# An antibody Fv against a bacterial Tudor domain, edit by edit

The starting design was an antibody Fv that sat with its heavy CDR-H3 along a strand of the target, its CDR-H2 at a charged patch, and its light chain against neighboring residues. The target was a bacterial hypervirulence-associated TUDOR domain-containing protein.

Target sequence: MTFNKGDQVKWSSHSGEASGRVVRVAHEDGEVSGFQYRATQDDPRYIIEVEGGKHVAHTADALSKA

Starting design: VH: QVQLVQSGAEVKKPGASVKVSCKGSGYISINSITHWVRQAPGQRLEWIGEIDPESRRTYYNQKFKGRVTLTVDISASTAYMELSSLRSEDTAVYYCARNEQVETDDGPNIVWGQGTLVTVSS VL: DVVMTQSPLSLPVTPGEPASISCRSSQSLLDSNGKNYLNWYLQKPGQSPQLLIYGASKRASGVPDRFSGSGSGTDFTLKISRVEAEDVGVYYCMQNKKRPNTFGQGTKVEIK

The predicted pose of the binder on its target:
């Protein structure tokens, strides 16, 4: 399953279900907001903006449509 | 407070294998990257490899090609490094470090284990 | 591999005095977005490494403001404005732009 910029997504976190909006789809390793993320062409990393404007990075397997 | 606790010191003979564990003692996100680094006596720090639990991708320093295997038990919040065909030059302190793929107010959230001494002697 | 070269390798200092450590990489650590993949670590005697500086110039959480990093591309500097007794240990620069990630030789800072 793949996602696009602008999609609302959700995933499981320590404190329960979390959600946010995909702001970028990364196909190579990089850094955002002080953290490094890992991605490949075939397994991209979704950069997600959460409440408060902070970012988190997840693979498609961790995400579902909200 | 999150801590990484590594398994205890090991004494091995040449040709044996060692498996070092690295367990989170508090909550650590499964999207954390675990790095393994070693330091032989009097030497610089040396990166062994990394594993991303969420994607299960691993990358190894070619210096250790074929001798190192990194794994993660997600349910136990534990990463493992196995090094085979041990030689005396593998005597070192082995560290794990985890870096979460999440923004914090204070920049990178990197946590190091206390280190595991592996001694290889005949 | 990206080779990281530190200078000096030994740095005896008097408490209260400044210290400066240089790090050069054999390849640029700057990406197309202007980010430098250069970290500084301190390893105090008998301890695990601790992150001081990331992205060449940003202090990690809890790191005193007497520590500062600068530089870009291939040349980087760590400065301690006034060395304190607790700052002794070995300082390493490390690049995380390319695999394998690589460390400098280390700079041993000690009180003279």

Numbering is sequential along each chain and follows no antibody scheme. Heavy Gln101 and Glu103 paired backbone to backbone with target Ala57 and His55. Heavy Glu50 formed a salt bridge with target Arg38, as heavy Asp52 and Glu54 did with target Arg45. All structures and binding changes here were computed, not measured.

## Trial 1: heavy Asn31→Thr and Asp52→Tyr

Heavy Asn31→Thr with Asp52→Tyr weakened predicted binding. Asn31, in CDR-H1, had hydrogen-bonded to the backbone of target Ala57, and Asp52, in CDR-H2, had paired with target Arg45. The variant could not be placed reliably, but losing that charge pair to a bulky, neutral ring was a plausible cost.

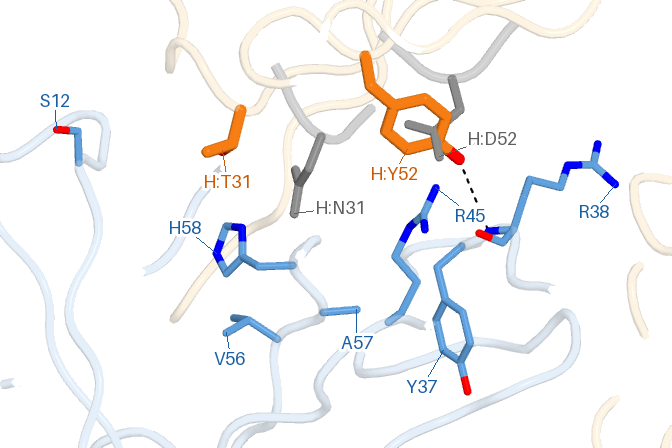
Heavy Asn31→Thr and Asp52→Tyr near target Arg45, Ala57 and His58, with old side chains gray, new ones orange and target residues blue. Dashes in these pictures mark polar contacts in a single prediction; the text counts only contacts that most of the models share.

## Trial 2: heavy Gln101→Leu and Glu103→Leu

The calculation disfavored heavy Gln101→Leu with Glu103→Leu. In CDR-H3, Gln101 had hydrogen-bonded to target Arg45, and Glu103 to target Ser33 and His55. Both lay against target Phe35, which might have suited leucine, but leucine's side chain cannot form hydrogen bonds. No dependable pose emerged to confirm that explanation.

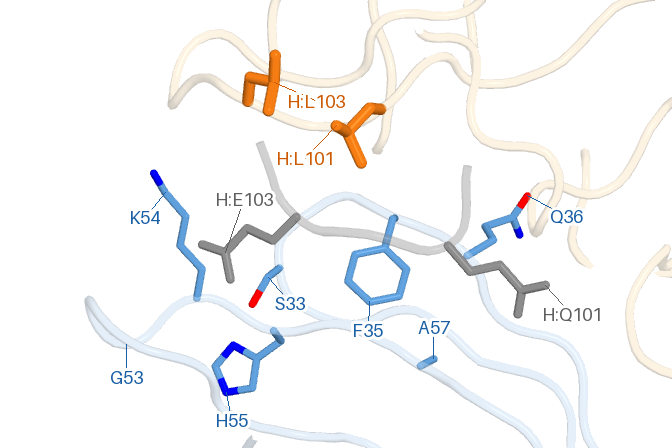
Heavy Gln101→Leu and Glu103→Leu laid onto the earlier pose, with target Ser33, Phe35 and His55.

## Trial 3: heavy Tyr27→Thr and Gln101→Asp

Heavy Tyr27→Thr with Gln101→Asp had a negative predicted effect. Tyr27, in CDR-H1, had rested against target His14, while Gln101 had reached target Phe35, Tyr37 and Arg45. The shorter replacements may have lacked that reach, though the variant's position was too uncertain to tell.

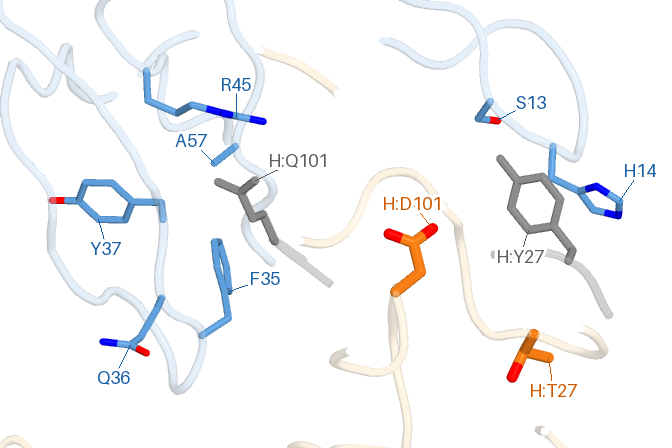
Heavy Tyr27→Thr and Gln101→Asp laid onto the earlier pose, with target His14, Phe35 and Arg45.

## Trial 4: heavy Glu54→Leu and light Asn96→Thr

Predicted binding was reduced by heavy Glu54→Leu with light Asn96→Thr. Besides its salt bridge, Glu54 had hydrogen-bonded to target His58 and Thr59, and Asn96, in CDR-L3, to target Gln36. The new contacts could not be established, but leucine probably suited such a polar site poorly. The starting design remained the incumbent, the best so far.

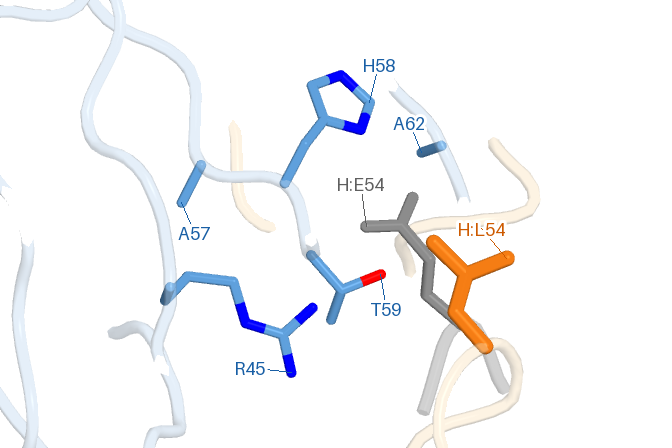
Heavy Glu54→Leu with target Arg45, His58 and Thr59.

## Trial 5: heavy Ile28→Thr and light Asn96→Ser

Heavy Ile28→Thr with light Asn96→Ser improved predicted binding. Heavy position 28 had no lasting target contact before or after. Light Ser96, small and still polar, kept the hydrogen bonds to target Gln36 but gave up asparagine's packing. Elsewhere, heavy Thr104 gained a backbone hydrogen bond to target Lys54, and heavy Arg57 left target Thr40. These contacts did not clearly explain the gain. Both edits were carried forward.

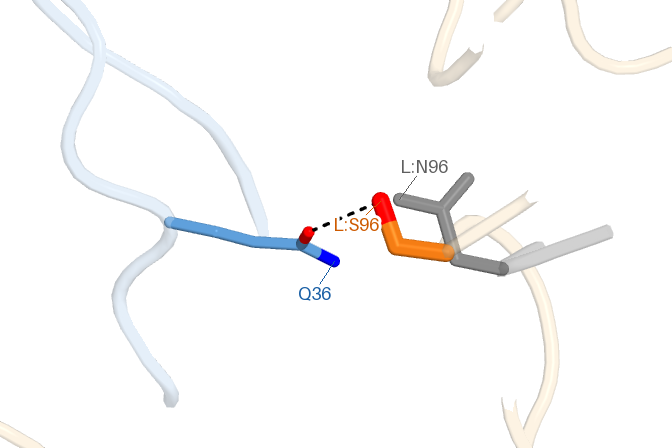
Light Asn96→Ser beside target Gln36.

## Trial 6: heavy Asp105→Ser and light Arg99→Leu

The calculation favored heavy Asp105→Ser with light Arg99→Leu. In the incumbent, Asp105 only grazed target Lys54, and serine stayed similarly peripheral. Arg99, in CDR-L3, had formed a salt bridge with target Asp29, but also held its positive charge near target Arg38. Leucine instead lay against that arginine, and heavy Gln101 gained packing with target Ala57. Relieving the repulsion may have outweighed the lost salt bridge, though neither edit was tested alone. Both entered the incumbent.

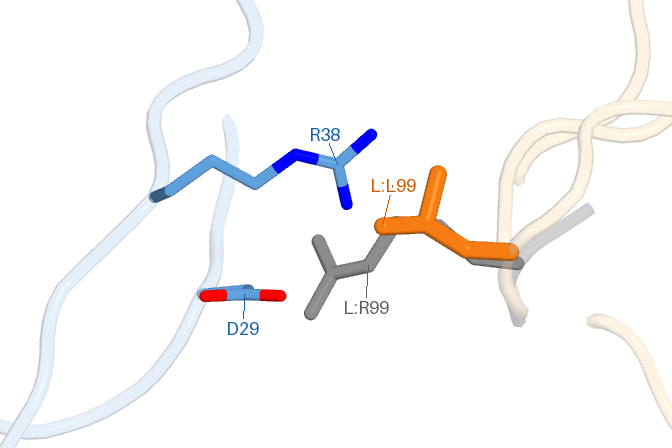
Light Arg99→Leu with target Asp29 and Arg38.

## Trial 7: heavy Gly107→Glu and light Asp31→His

With heavy Gly107→Glu and light Asp31→His, predicted binding was weaker than the incumbent's. Heavy position 107 skimmed target Ser33 and Gly34 either way, and His31, in CDR-L1, gained only a faint contact with target Asp29. Heavy Asp106 acquired a hydrogen bond to target Ser33, while light Tyr54 lost its packing against target Gly34. Replacing flexible glycine may have reshaped CDR-H3.

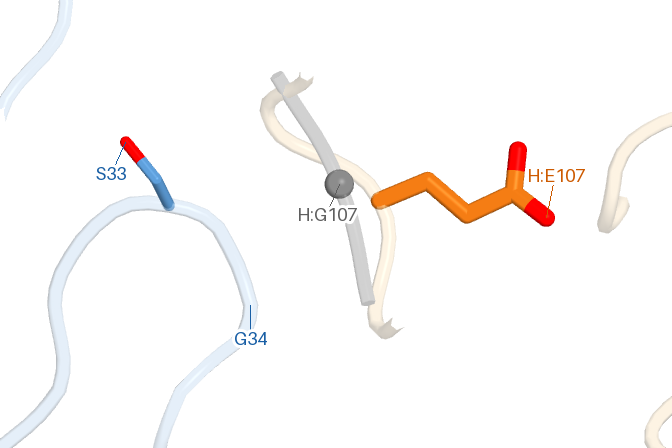
Heavy Gly107→Glu near target Ser33 and Gly34.

## Trial 8: heavy Gln101→Asn and Gly107→Glu

Heavy Gln101→Asn with Gly107→Glu was strongly disfavored by the calculation. In the incumbent, Gln101 nestled against target Phe35, Val56 and Ala57 and hydrogen-bonded to the Ala57 backbone. Asparagine, one methylene shorter, kept only Phe35. Other losses included the salt bridge from heavy Arg56 to target Asp61. Glu107 stayed marginal and had also appeared in the previous, milder setback, which pointed toward the shortening without proving it responsible.

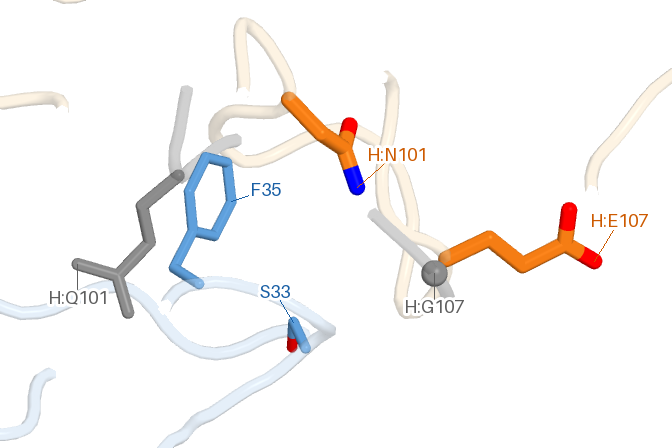
Heavy Gln101→Asn and Gly107→Glu with target Ser33 and Phe35, the old binder laid onto the new pose.

## Trial 9: heavy Ile33→Leu and Arg57→Tyr

Heavy Ile33→Leu with Arg57→Tyr greatly reduced predicted binding. Ile33 had leaned on target Phe35, and Arg57, in CDR-H2, had formed a salt bridge with target Asp43. Tyrosine could not supply that charge, and leucine's different branching may have fitted less well. The variant gave no trustworthy pose for checking either idea.

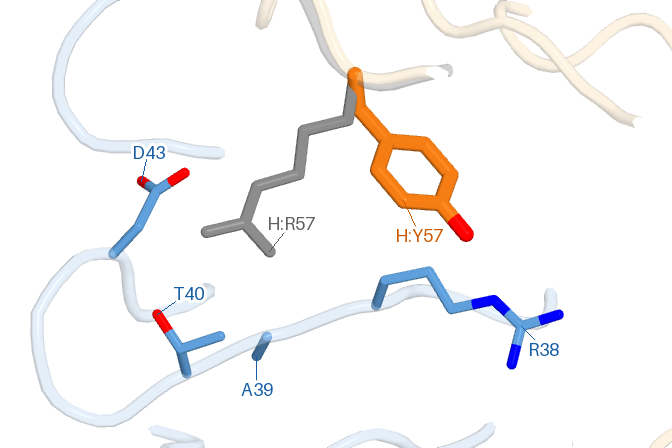
Heavy Arg57→Tyr laid onto the earlier pose, with target Arg38, Thr40 and Asp43.

## Trial 10: heavy Ser105→Thr and light Leu99→Arg

The predicted effect of heavy Ser105→Thr with light Leu99→Arg was negative. Threonine, like serine, merely brushed target Lys54. The restored arginine regained its salt bridge with target Asp29 and still lay against target Arg38, but brought like charges together again. That fitted the inference that the repulsion cost more than the bridge returned.

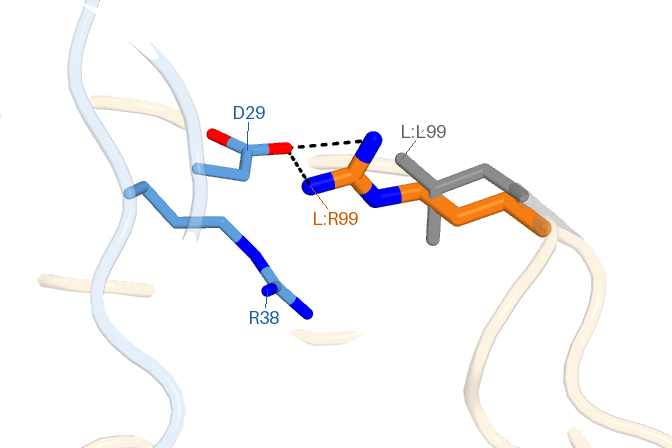
Light Leu99→Arg with target Asp29 and Arg38.

## Trial 11: heavy Glu50→Asp and light Ser32→Arg

Predicted binding was far weaker with heavy Glu50→Asp and light Ser32→Arg. Glu50 had paired with target Arg38, while Ser32, in CDR-L1, had just reached target Glu28. Aspartate may have been too short for the salt bridge, or arginine too bulky for the rim. With the pose unresolved, both explanations stayed open.

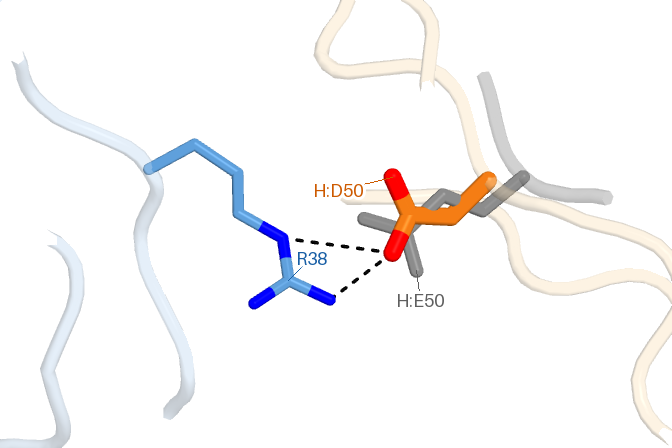
Heavy Glu50→Asp beside target Arg38.

## Trial 12: heavy Glu54→Asp and Ser105→Asp

Heavy Glu54→Asp with Ser105→Asp had a large negative predicted effect. Asp54 kept glutamate's contacts with target His58, Ala62 and the Thr59 backbone, but lost the packing and side-chain hydrogen bond at Thr59. Asp105 made no persistent contact. The pose shifted, and heavy Glu103 lost contacts with target Trp11 and Ser13. A shorter acid at heavy position 54 may have pulled the interface out of register.

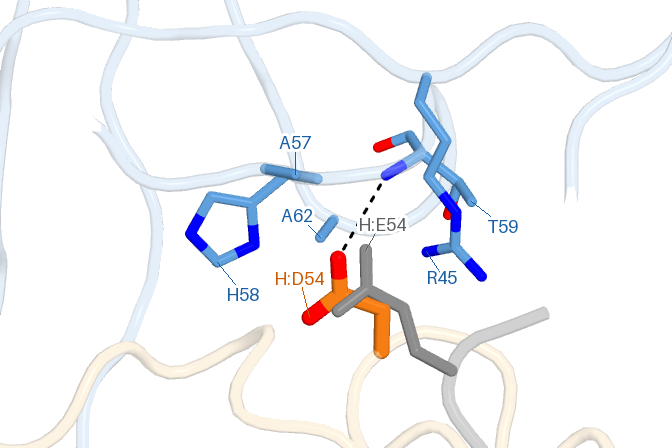
Heavy Glu54→Asp with target His58, Thr59 and Ala62.

## Trial 13: heavy Glu54→Tyr and Arg56→Met

The calculation strongly disfavored heavy Glu54→Tyr with Arg56→Met. Glu54 had engaged target His58, Thr59 and Ala62, and Arg56 had paired with target Asp61. Neither replacement held a stable contact, suggesting that this loop and short helix of the target needed polar, charged partners in CDR-H2.

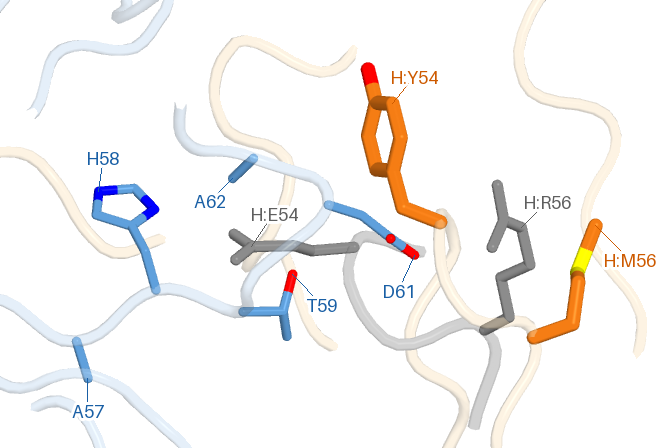
Heavy Glu54→Tyr and Arg56→Met with target His58, Thr59 and Asp61.

## Trial 14: heavy Ser55→Thr and Val102→Arg

Heavy Ser55→Thr with Val102→Arg made predicted binding much weaker. Position 55 kept its glancing contacts with target Asp43, Arg45 and Thr59. Val102 had sat against target His14, whereas arginine found no steady partner, and heavy Ile33 lost its packing with target Phe35. A long, charged side chain probably fitted badly where compact valine had been.

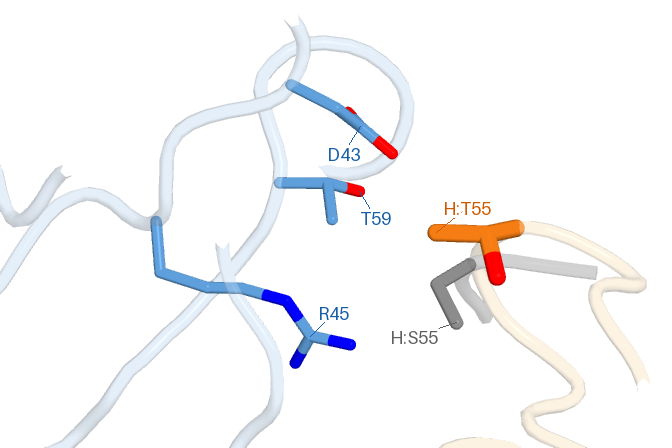
Heavy Ser55→Thr near target Asp43, Arg45 and Thr59.

## Trial 15: light Ser96→Asn and Leu99→Arg

Light Ser96→Asn with Leu99→Arg sharply reduced predicted binding. Asn96 regained packing against target Gln36, and Arg99 again paired with target Asp29 close to the like charge of Arg38. Meanwhile, light Tyr37 and Tyr54 lost their packing against target Glu31 and Gly34, respectively. The setback exceeded that of trial 10, hinting that serine at light position 96 mattered too.

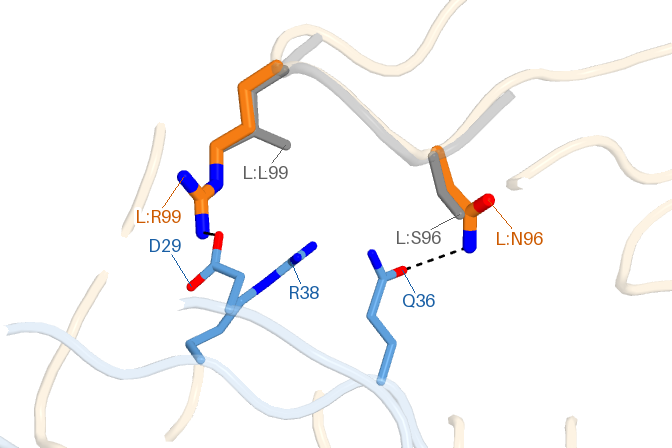
Light Ser96→Asn and Leu99→Arg with target Asp29, Gln36 and Arg38.

## The final design and what the target wanted

The best design was the incumbent from trial 6, carrying heavy Ile28→Thr and Asp105→Ser with light Asn96→Ser and Arg99→Leu. Its predicted binding was far stronger than the starting design's, and its interface was modelled with moderate confidence.

Final design: VH: QVQLVQSGAEVKKPGASVKVSCKGSGYTSINSITHWVRQAPGQRLEWIGEIDPESRRTYYNQKFKGRVTLTVDISASTAYMELSSLRSEDTAVYYCARNEQVETSDGPNIVWGQGTLVTVSS VL: DVVMTQSPLSLPVTPGEPASISCRSSQSLLDSNGKNYLNWYLQKPGQSPQLLIYGASKRASGVPDRFSGSGSGTDFTLKISRVEAEDVGVYYCMQSKKLPNTFGQGTKVEIK

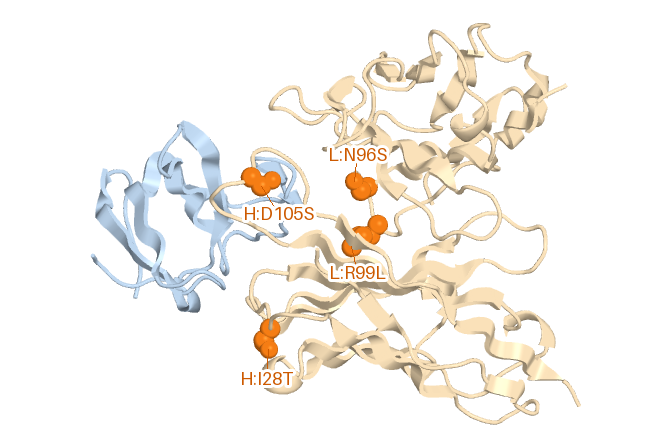
The whole final complex, with the target pale blue, the binder pale orange and side chains that differ from the start as orange spheres.

Because edits came in pairs, preferences at single positions remained inferences. In heavy CDR-H2, the predictions favored complementary charges with enough reach: Glu50 and Asp52 for target Arg38 and Arg45, and Arg56 and Arg57 for target Asp61 and Asp43. They also favored a full-length glutamate at heavy 54, hydrogen-bonding to target His58 and Thr59.

In heavy CDR-H3, they favored long, polar Gln101 across target Phe35, Val56 and Ala57, compact Val102 against target His14, and Glu103 bonding to target Trp11 and Ser13. Heavy Tyr27 and Ile33 added packing at target His14 and Phe35. On the light chain, the preference was for small, polar Ser96 at target Gln36 and uncharged Leu99 against target Arg38.

The predictions argued against shortening heavy Glu50, Glu54 or Gln101, swapping the heavy chain's polar anchors for hydrophobic side chains, and placing arginine at heavy 102 or light 99, even where the latter offered a salt bridge.